User: The target is a DUF4387 family protein from Micromonosporaceae.

Target sequence: MSDIRSDCSTFRTRNAGAFLVSADMVFNTEEAYLKWRDSGVVNAEAIAELLRVDPATVQVIDYPSANAIKVTMPRRTVAGGPDDTDLDSAAQFVPLLSLRLP

Starting nanobody, numbered sequentially: QVQLVESGGGLVQAGGSLRLSCAASGRTFSIFGNAWFRQAPGKEREFVAAVFRDGRTDYADSVKGRFTISRDNAKNTVFLQMNSLKPEDTAVYYCAALDLIRTGGSLILTAYWGQGTQVTVSS

Co-folded model of the target and the binder:
Amino acid sequence: MSDIRSDCSTFRTRNAGAFLVSADMVFNTEEAYLKWRDSGVVNAEAIAELLRVDPATVQVIDYPSANAIKVTMPRRTVAGGPDDTDLDSAAQFVPLLSLRLP
Amino acid sequence: QVQLVESGGGLVQAGGSLRLSCAASGRTFSIFGNAWFRQAPGKEREFVAAVFRDGRTDYADSVKGRFTISRDNAKNTVFLQMNSLKPEDTAVYYCAALDLIRTGGSLILTAYWGQGTQVTVSS
């Protein structure tokens, strides 16, 4: 019934070194976080399919104290390199905005 | 606040074309990028296309080569040109405005959504 838009109004993105990026899905309430965590919808295989990366390179990490789920994956381009037009690779995470609970 | 209004949807036969528009209004529109998503009945909302401030684009595999996203910054309008339409393209199409807020060593990606426009492709 819910999609990520209603439960998670923002995504916090950042580099994790030169070769990795992460996005924190910060849920609006503890109730929303628990619902999404317990659903199992946010997993490495599903995220990798959505973002079109190798699932073996994706980590999904719970941060209950912040009501957040973190996704890490390889950066499309090396941070600070000549082809880098998105310093924190926020563009790579845009498809996550389509997540929803069944 | 940013208001987004989609238009250009409708009924079209397979093989046809449509051009969707998304006009932004309201407060000053500082935009990292724009995107289109779609949702067919009984299916999850799916990413379709994005265009970013630097001009780069990204497309879902299912629409590459058939759809083109573009942006007119002077009009605060984003477009989705949809060619070679298939019945499986039938959906409500939503536009999104993407904004970034720098906070310390990270960025917060924020999205604003339109109400959607129906596209129906008949066989």

All structures and outcomes here come from computer predictions, not experiments.

Is L98W/L107A likely to strengthen binding? In CDR3, L98 packs against target V94, while L107 touches target D88 and pairs backbones with T13.

Reply: No, it probably weakens it greatly. No reliable pose emerges, so the cause is unclear. The starting design stays.

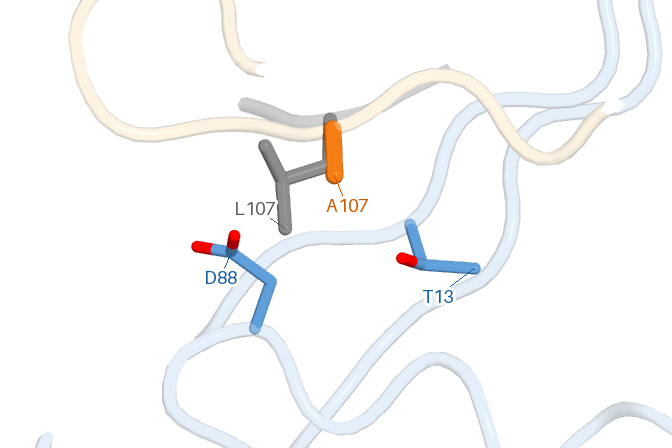
L107A by target T13 and D88, with old side chains gray, new ones orange and target residues blue. In every panel, a dashed line is a polar contact in that particular model; only those that persist from model to model count as bonds in the text.

User: Is T103D/A111P predicted to be the better binder? In CDR3, T103 has no steady contact and A111 grazes target L97.

Reply: Yes, predicted better, making it the best design so far. D103 forms a salt bridge with target R12 and P111 packs against L97; either may help.

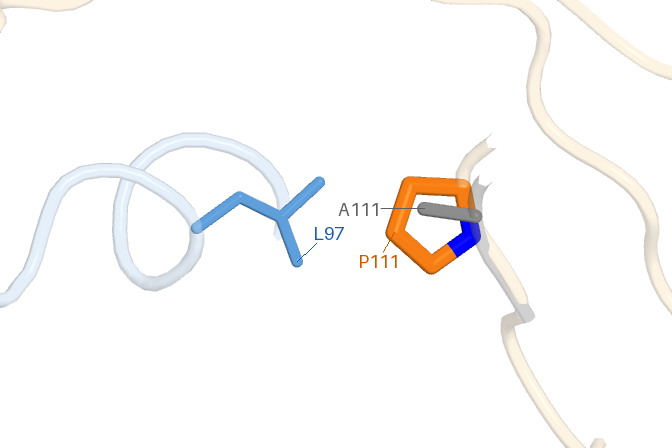
A111P by target L97.

User: Explain what R102N/S106N does to binding. In CDR3, R102 forms a salt bridge with target D86, and S106 rests on target R12.

Reply: It is predicted to impair binding and is dropped. N106 still meets R12, but N102 only brushes D86. Binder D58 and D103 also lose bridges to target R76 and R12, so weaker charge pairing may be responsible.

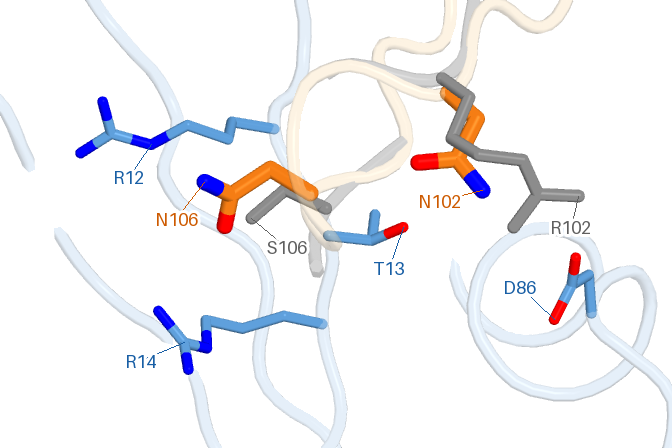
R102N/S106N by target R12, T13, R14 and D86.

User: Would F52Y/D54S be a stronger or weaker candidate? In CDR2, F52 covers target A91 and V94, and D54 sits near the like-charged target D88.

Reply: Weaker, it seems, so it is set aside. Y52 keeps the packing and S54 skims target T85, but binder R56 and D58 lose bridges to target D88 and R52, perhaps outweighing the relieved repulsion.

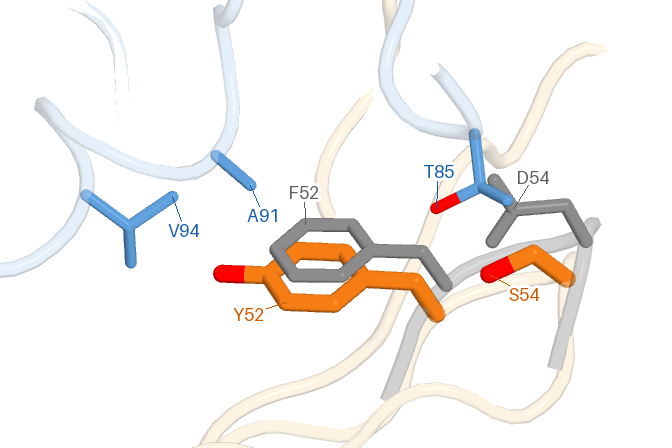
F52Y/D54S by target T85, A91 and V94.

User: Is D58Y/P111Y likely to strengthen binding? CDR2's D58 bridges target R52 and R76, and P111 lies against target L97.

Reply: No, it probably weakens it sharply and is discarded. The pose becomes uncertain; lost charge pairing or added bulk could be why.

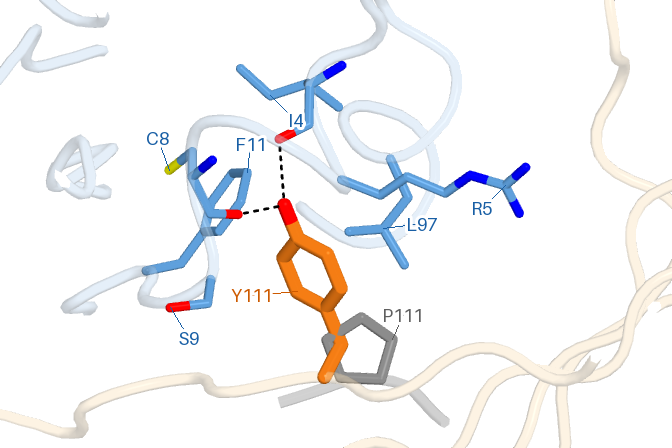
P111Y by target R5, F11 and L97.

User: Is R56F/P111I predicted to bind better? CDR2's R56 forms a salt bridge with target D88, and P111 contacts target L97.

Reply: No, predicted far worse, so neither swap stays. There is no dependable pose to inspect, though phenylalanine cannot replace the charge pair.

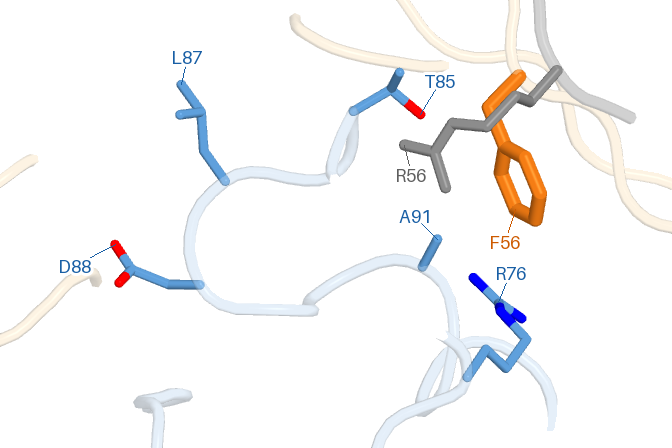
R56F by target R76, T85 and D88.

User: What does R56K/L100V do to binding? R56 pairs with target D88, and CDR3's L100 packs against target A90.

Reply: It is predicted to enhance binding, giving the new best design so far. K56 keeps the bridge, packs on target T85 and hydrogen-bonds to D83's backbone, while V100 lightly touches target L87 and A90. Lysine's added contacts plausibly help, though neither swap is tried alone.

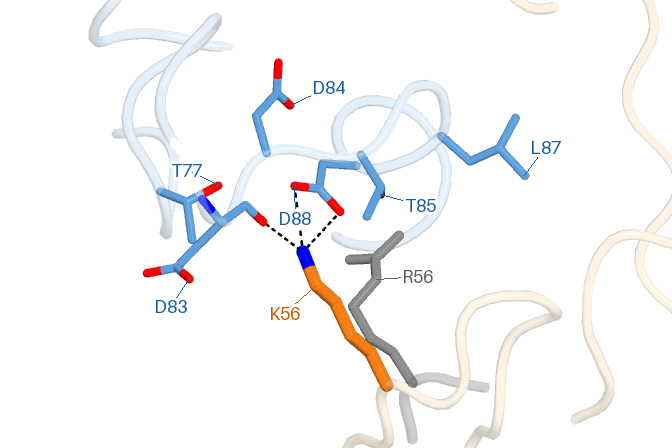
R56K by target D83, T85 and D88.

User: Would D58K/P111G be stronger or weaker? D58 bridges target R52 and R76, and P111 now packs against target R5 and L97.

Reply: Much weaker, it seems, and it is dropped. K58 only skims target A91 and Q92, and G111 hardly reaches L97. Reversing the charge beside two arginines and removing proline's ring are both plausible costs.

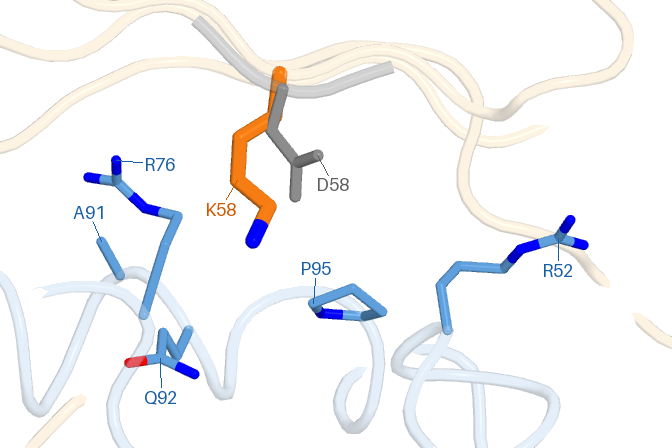
D58K by target R52, R76, A91 and Q92.

User: Is S106G/T110N likely to strengthen binding? In CDR3, S106 rests on target R12 and T110 grazes target R5.

Reply: Yes, likely, and it becomes the best design so far. N110 and the backbone of binder L109 gain hydrogen bonds to R5, while G106 just brushes target R12 through R14. Those bonds or glycine's flexibility may explain the gain.

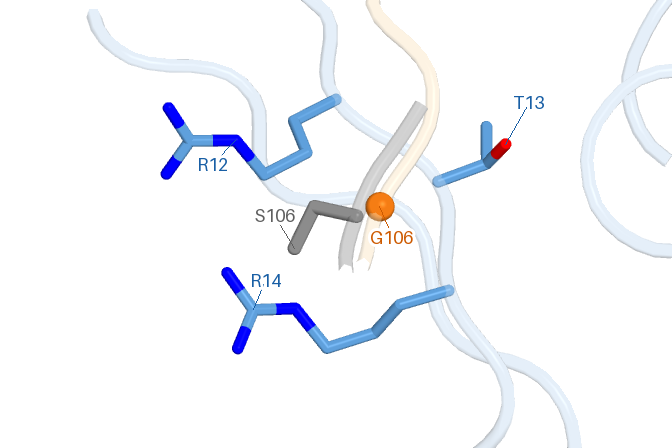
S106G by target R12, T13 and R14.

User: Is R53D/D103N predicted to bind better? CDR2's R53 skims target L87, and D103 bridges target R12.

Reply: No, predicted comparable, so it is not adopted. D53 has no steady contact, and N103 hydrogen-bonds to R12, perhaps compensating for the lost bridge.

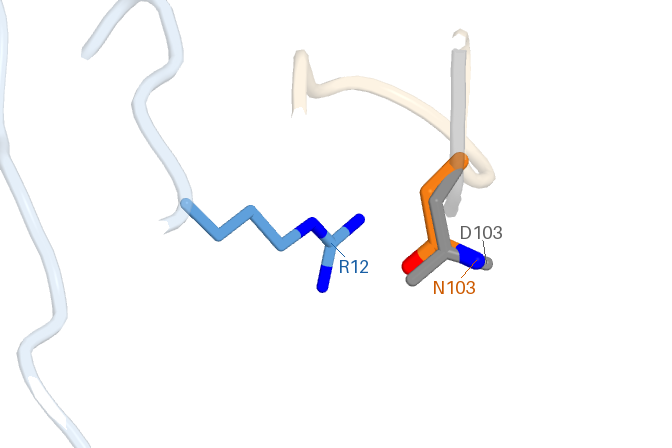
D103N by target R12.

User: Explain what D54L/I108F does. D54 packs against and hydrogen-bonds to target T85, near D88; CDR3's I108 brushes target R5, F11 and R12.

Reply: It is expected to impair binding and is left behind. F108 packs on target T10 and R12, but L54 loses steady contact, and binder D103 trades its R12 bridge for a backbone hydrogen bond. The extra packing apparently cannot offset these changes.

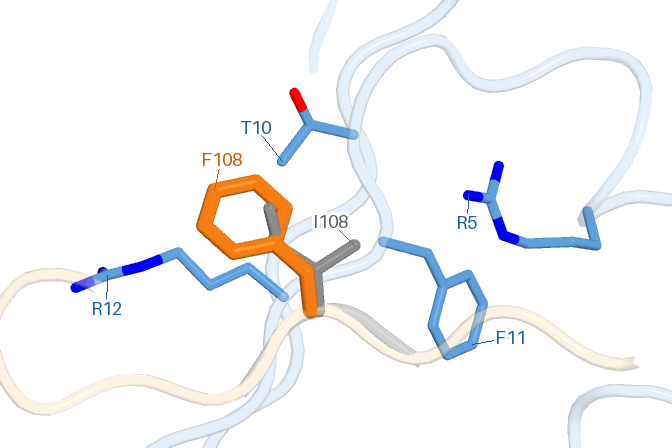
I108F by target R5, T10, F11 and R12.

User: Would D54S/D99E be stronger or weaker? D54 bonds to target T85 near D88, and CDR3's D99 has no steady contact.

Reply: Stronger, it seems, so this is now the best design so far. S54 grazes T85, E99 makes no lasting contact, and binder I108 regains packing on target R12. Less repulsion from D88 may help, but D54S lost alongside F52Y, so context seems to matter.

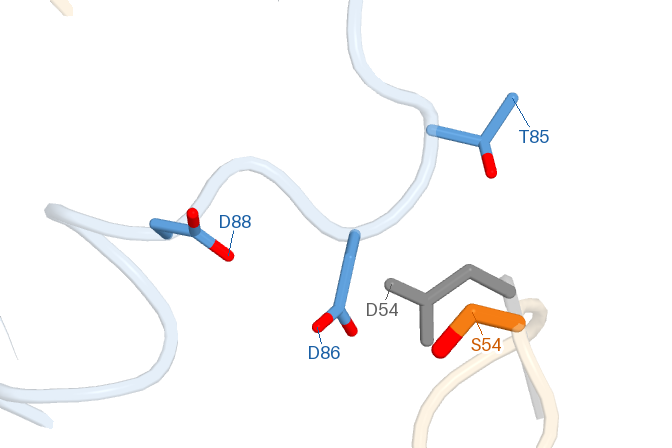
D54S by target T85, D86 and D88.

User: Is R102N/G106E likely to strengthen binding? R102 now just skims target L87, and G106 brushes target R12 through R14.

Reply: No, it probably weakens it and is not kept. N102 loses contact, while E106 forms salt bridges with R12 and R14. These favorable-looking contacts leave the decline unexplained.

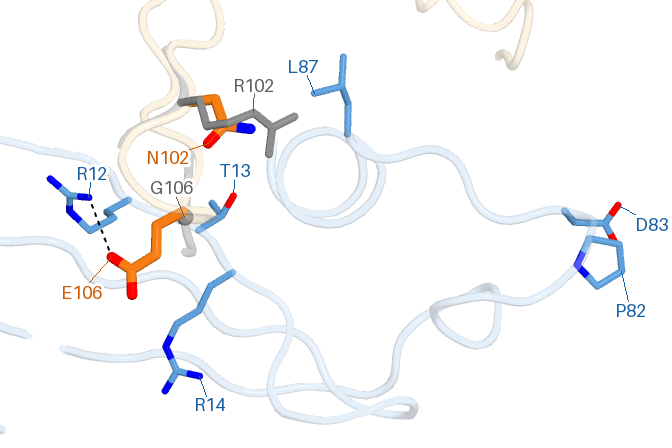
R102N/G106E by target R12, R14 and L87.

User: Is G106A/L109I predicted to bind better? G106 skims target R12 through R14. CDR3's L109 packs against target F11, V94 and L97, its backbone bonding to R5 and F11.

Reply: No, predicted worse, so both are dropped. A106 packs on R12. I109 keeps the backbone bonds but trades V94 and L97 for target T13 and A90, and binder F37 also loses V94. Isoleucine's branching may fit this hydrophobic patch less well.

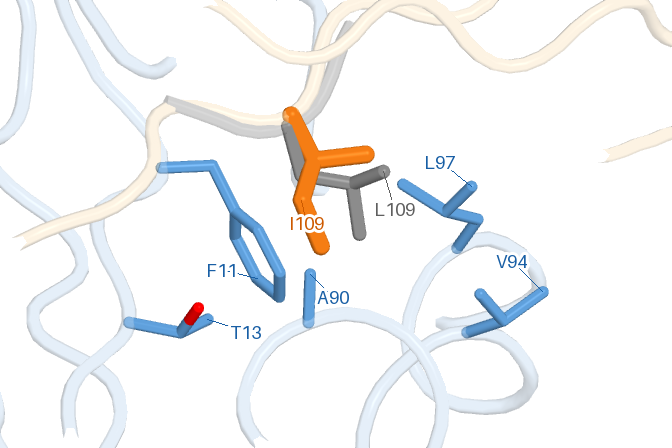
L109I by target F11, T13, A90, V94 and L97.

User: What does R102M/G104D do? R102 grazes target L87, and CDR3's G104 has no steady contact.

Reply: It is predicted to impair binding and is set aside. Neither new residue holds a contact, and binder G105 gains a backbone bond to target R14, so the contacts offer no explanation.

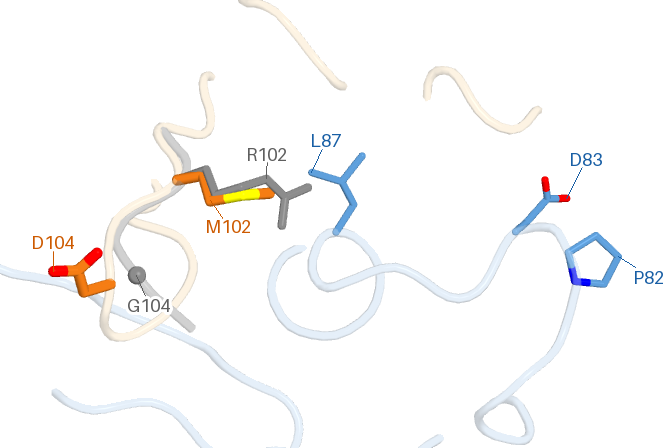
R102M/G104D by target P82, D83 and L87.

User: Would G106L/L107I be stronger or weaker? G106 brushes target R12 through R14; L107 pairs backbones with target T13 and packs against L87 and A90.

Reply: Weaker, it seems, so neither carries forward. L106 packs on R12 and R14, but I107 loses A90. Binder D103 loses its R12 bridge, I108 its R12 packing and L109 its hold on target V94, suggesting the loop sits less well.

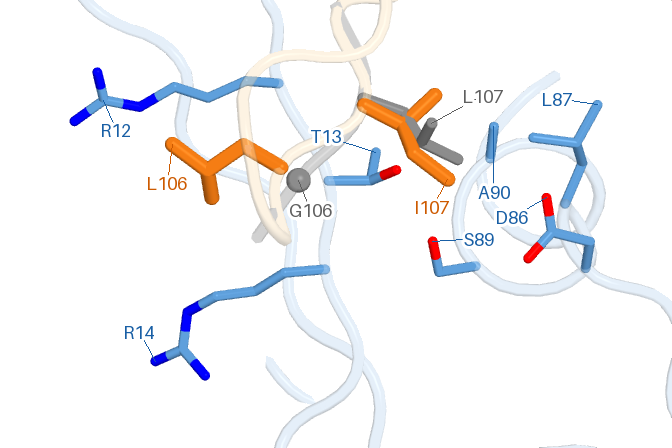
G106L/L107I by target R12, T13, R14, L87 and A90.

User: Is Y59N/L98D likely to strengthen binding? The backbone of CDR2's Y59 bonds to target R52, and L98 packs against target V94.

Reply: No, it probably weakens it drastically and is discarded. No trustworthy pose appears; placing a charge against hydrophobic V94 is one possible cause.

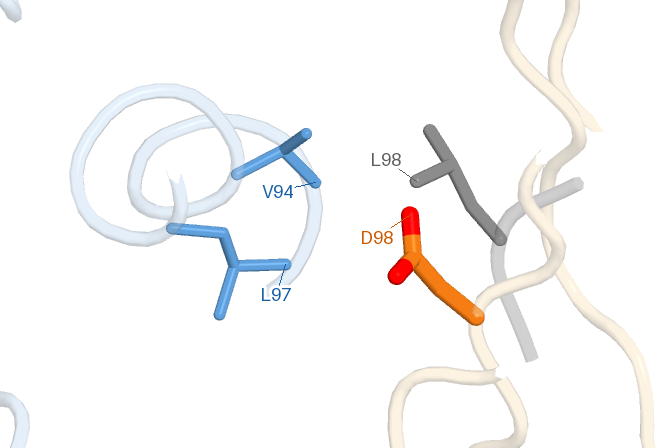
L98D by target V94 and L97.

User: Which design is best overall?

Reply: The one carrying D54S/R56K/D99E/L100V/T103D/S106G/T110N/A111P. It is predicted to bind far better than the start, with a confidently modelled interface.

Final sequence: QVQLVESGGGLVQAGGSLRLSCAASGRTFSIFGNAWFRQAPGKEREFVAAVFRSGKTDYADSVKGRFTISRDNAKNTVFLQMNSLKPEDTAVYYCAALEVIRDGGGLILNPYWGQGTQVTVSS

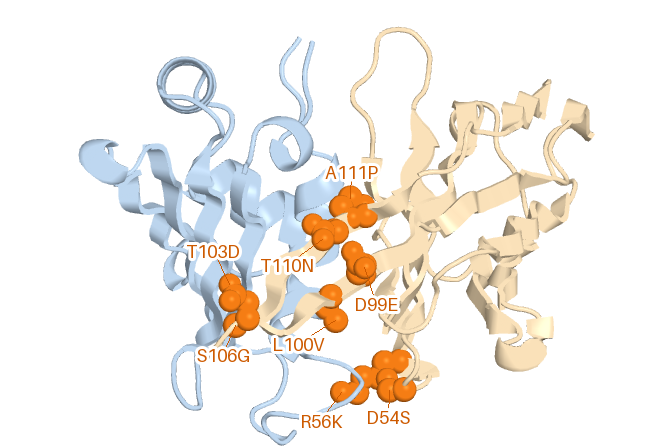
The final complex, with the target pale blue, the binder pale orange and changed side chains as orange spheres.

User: What does this target want from a binder?

Reply: The predictions favor hydrophobic cover over target L87, A90, A91, V94, P95 and L97, supplied by binder F32, F37, F47, F52, L98, V100, L107, L109, P111 and W113. Binder L107 and L109 also pair backbones with the target strand at T13 and F11.

Around that core, they favor lysine at binder 56 for target D88, aspartate at 58 for target R52 and R76, aspartate or possibly asparagine at 103 for target R12, and asparagine at 110 for target R5. Binder 54 seems to suit a small neutral residue, and 106 glycine.

Because swaps come in pairs, individual blame remains uncertain. Still, the predictions argue against replacing binder L98, D58 or P111, where every such variant fares far worse, and against changing R102, L107 or L109. They also disfavor adding a side chain at 106, even one that makes new salt bridges.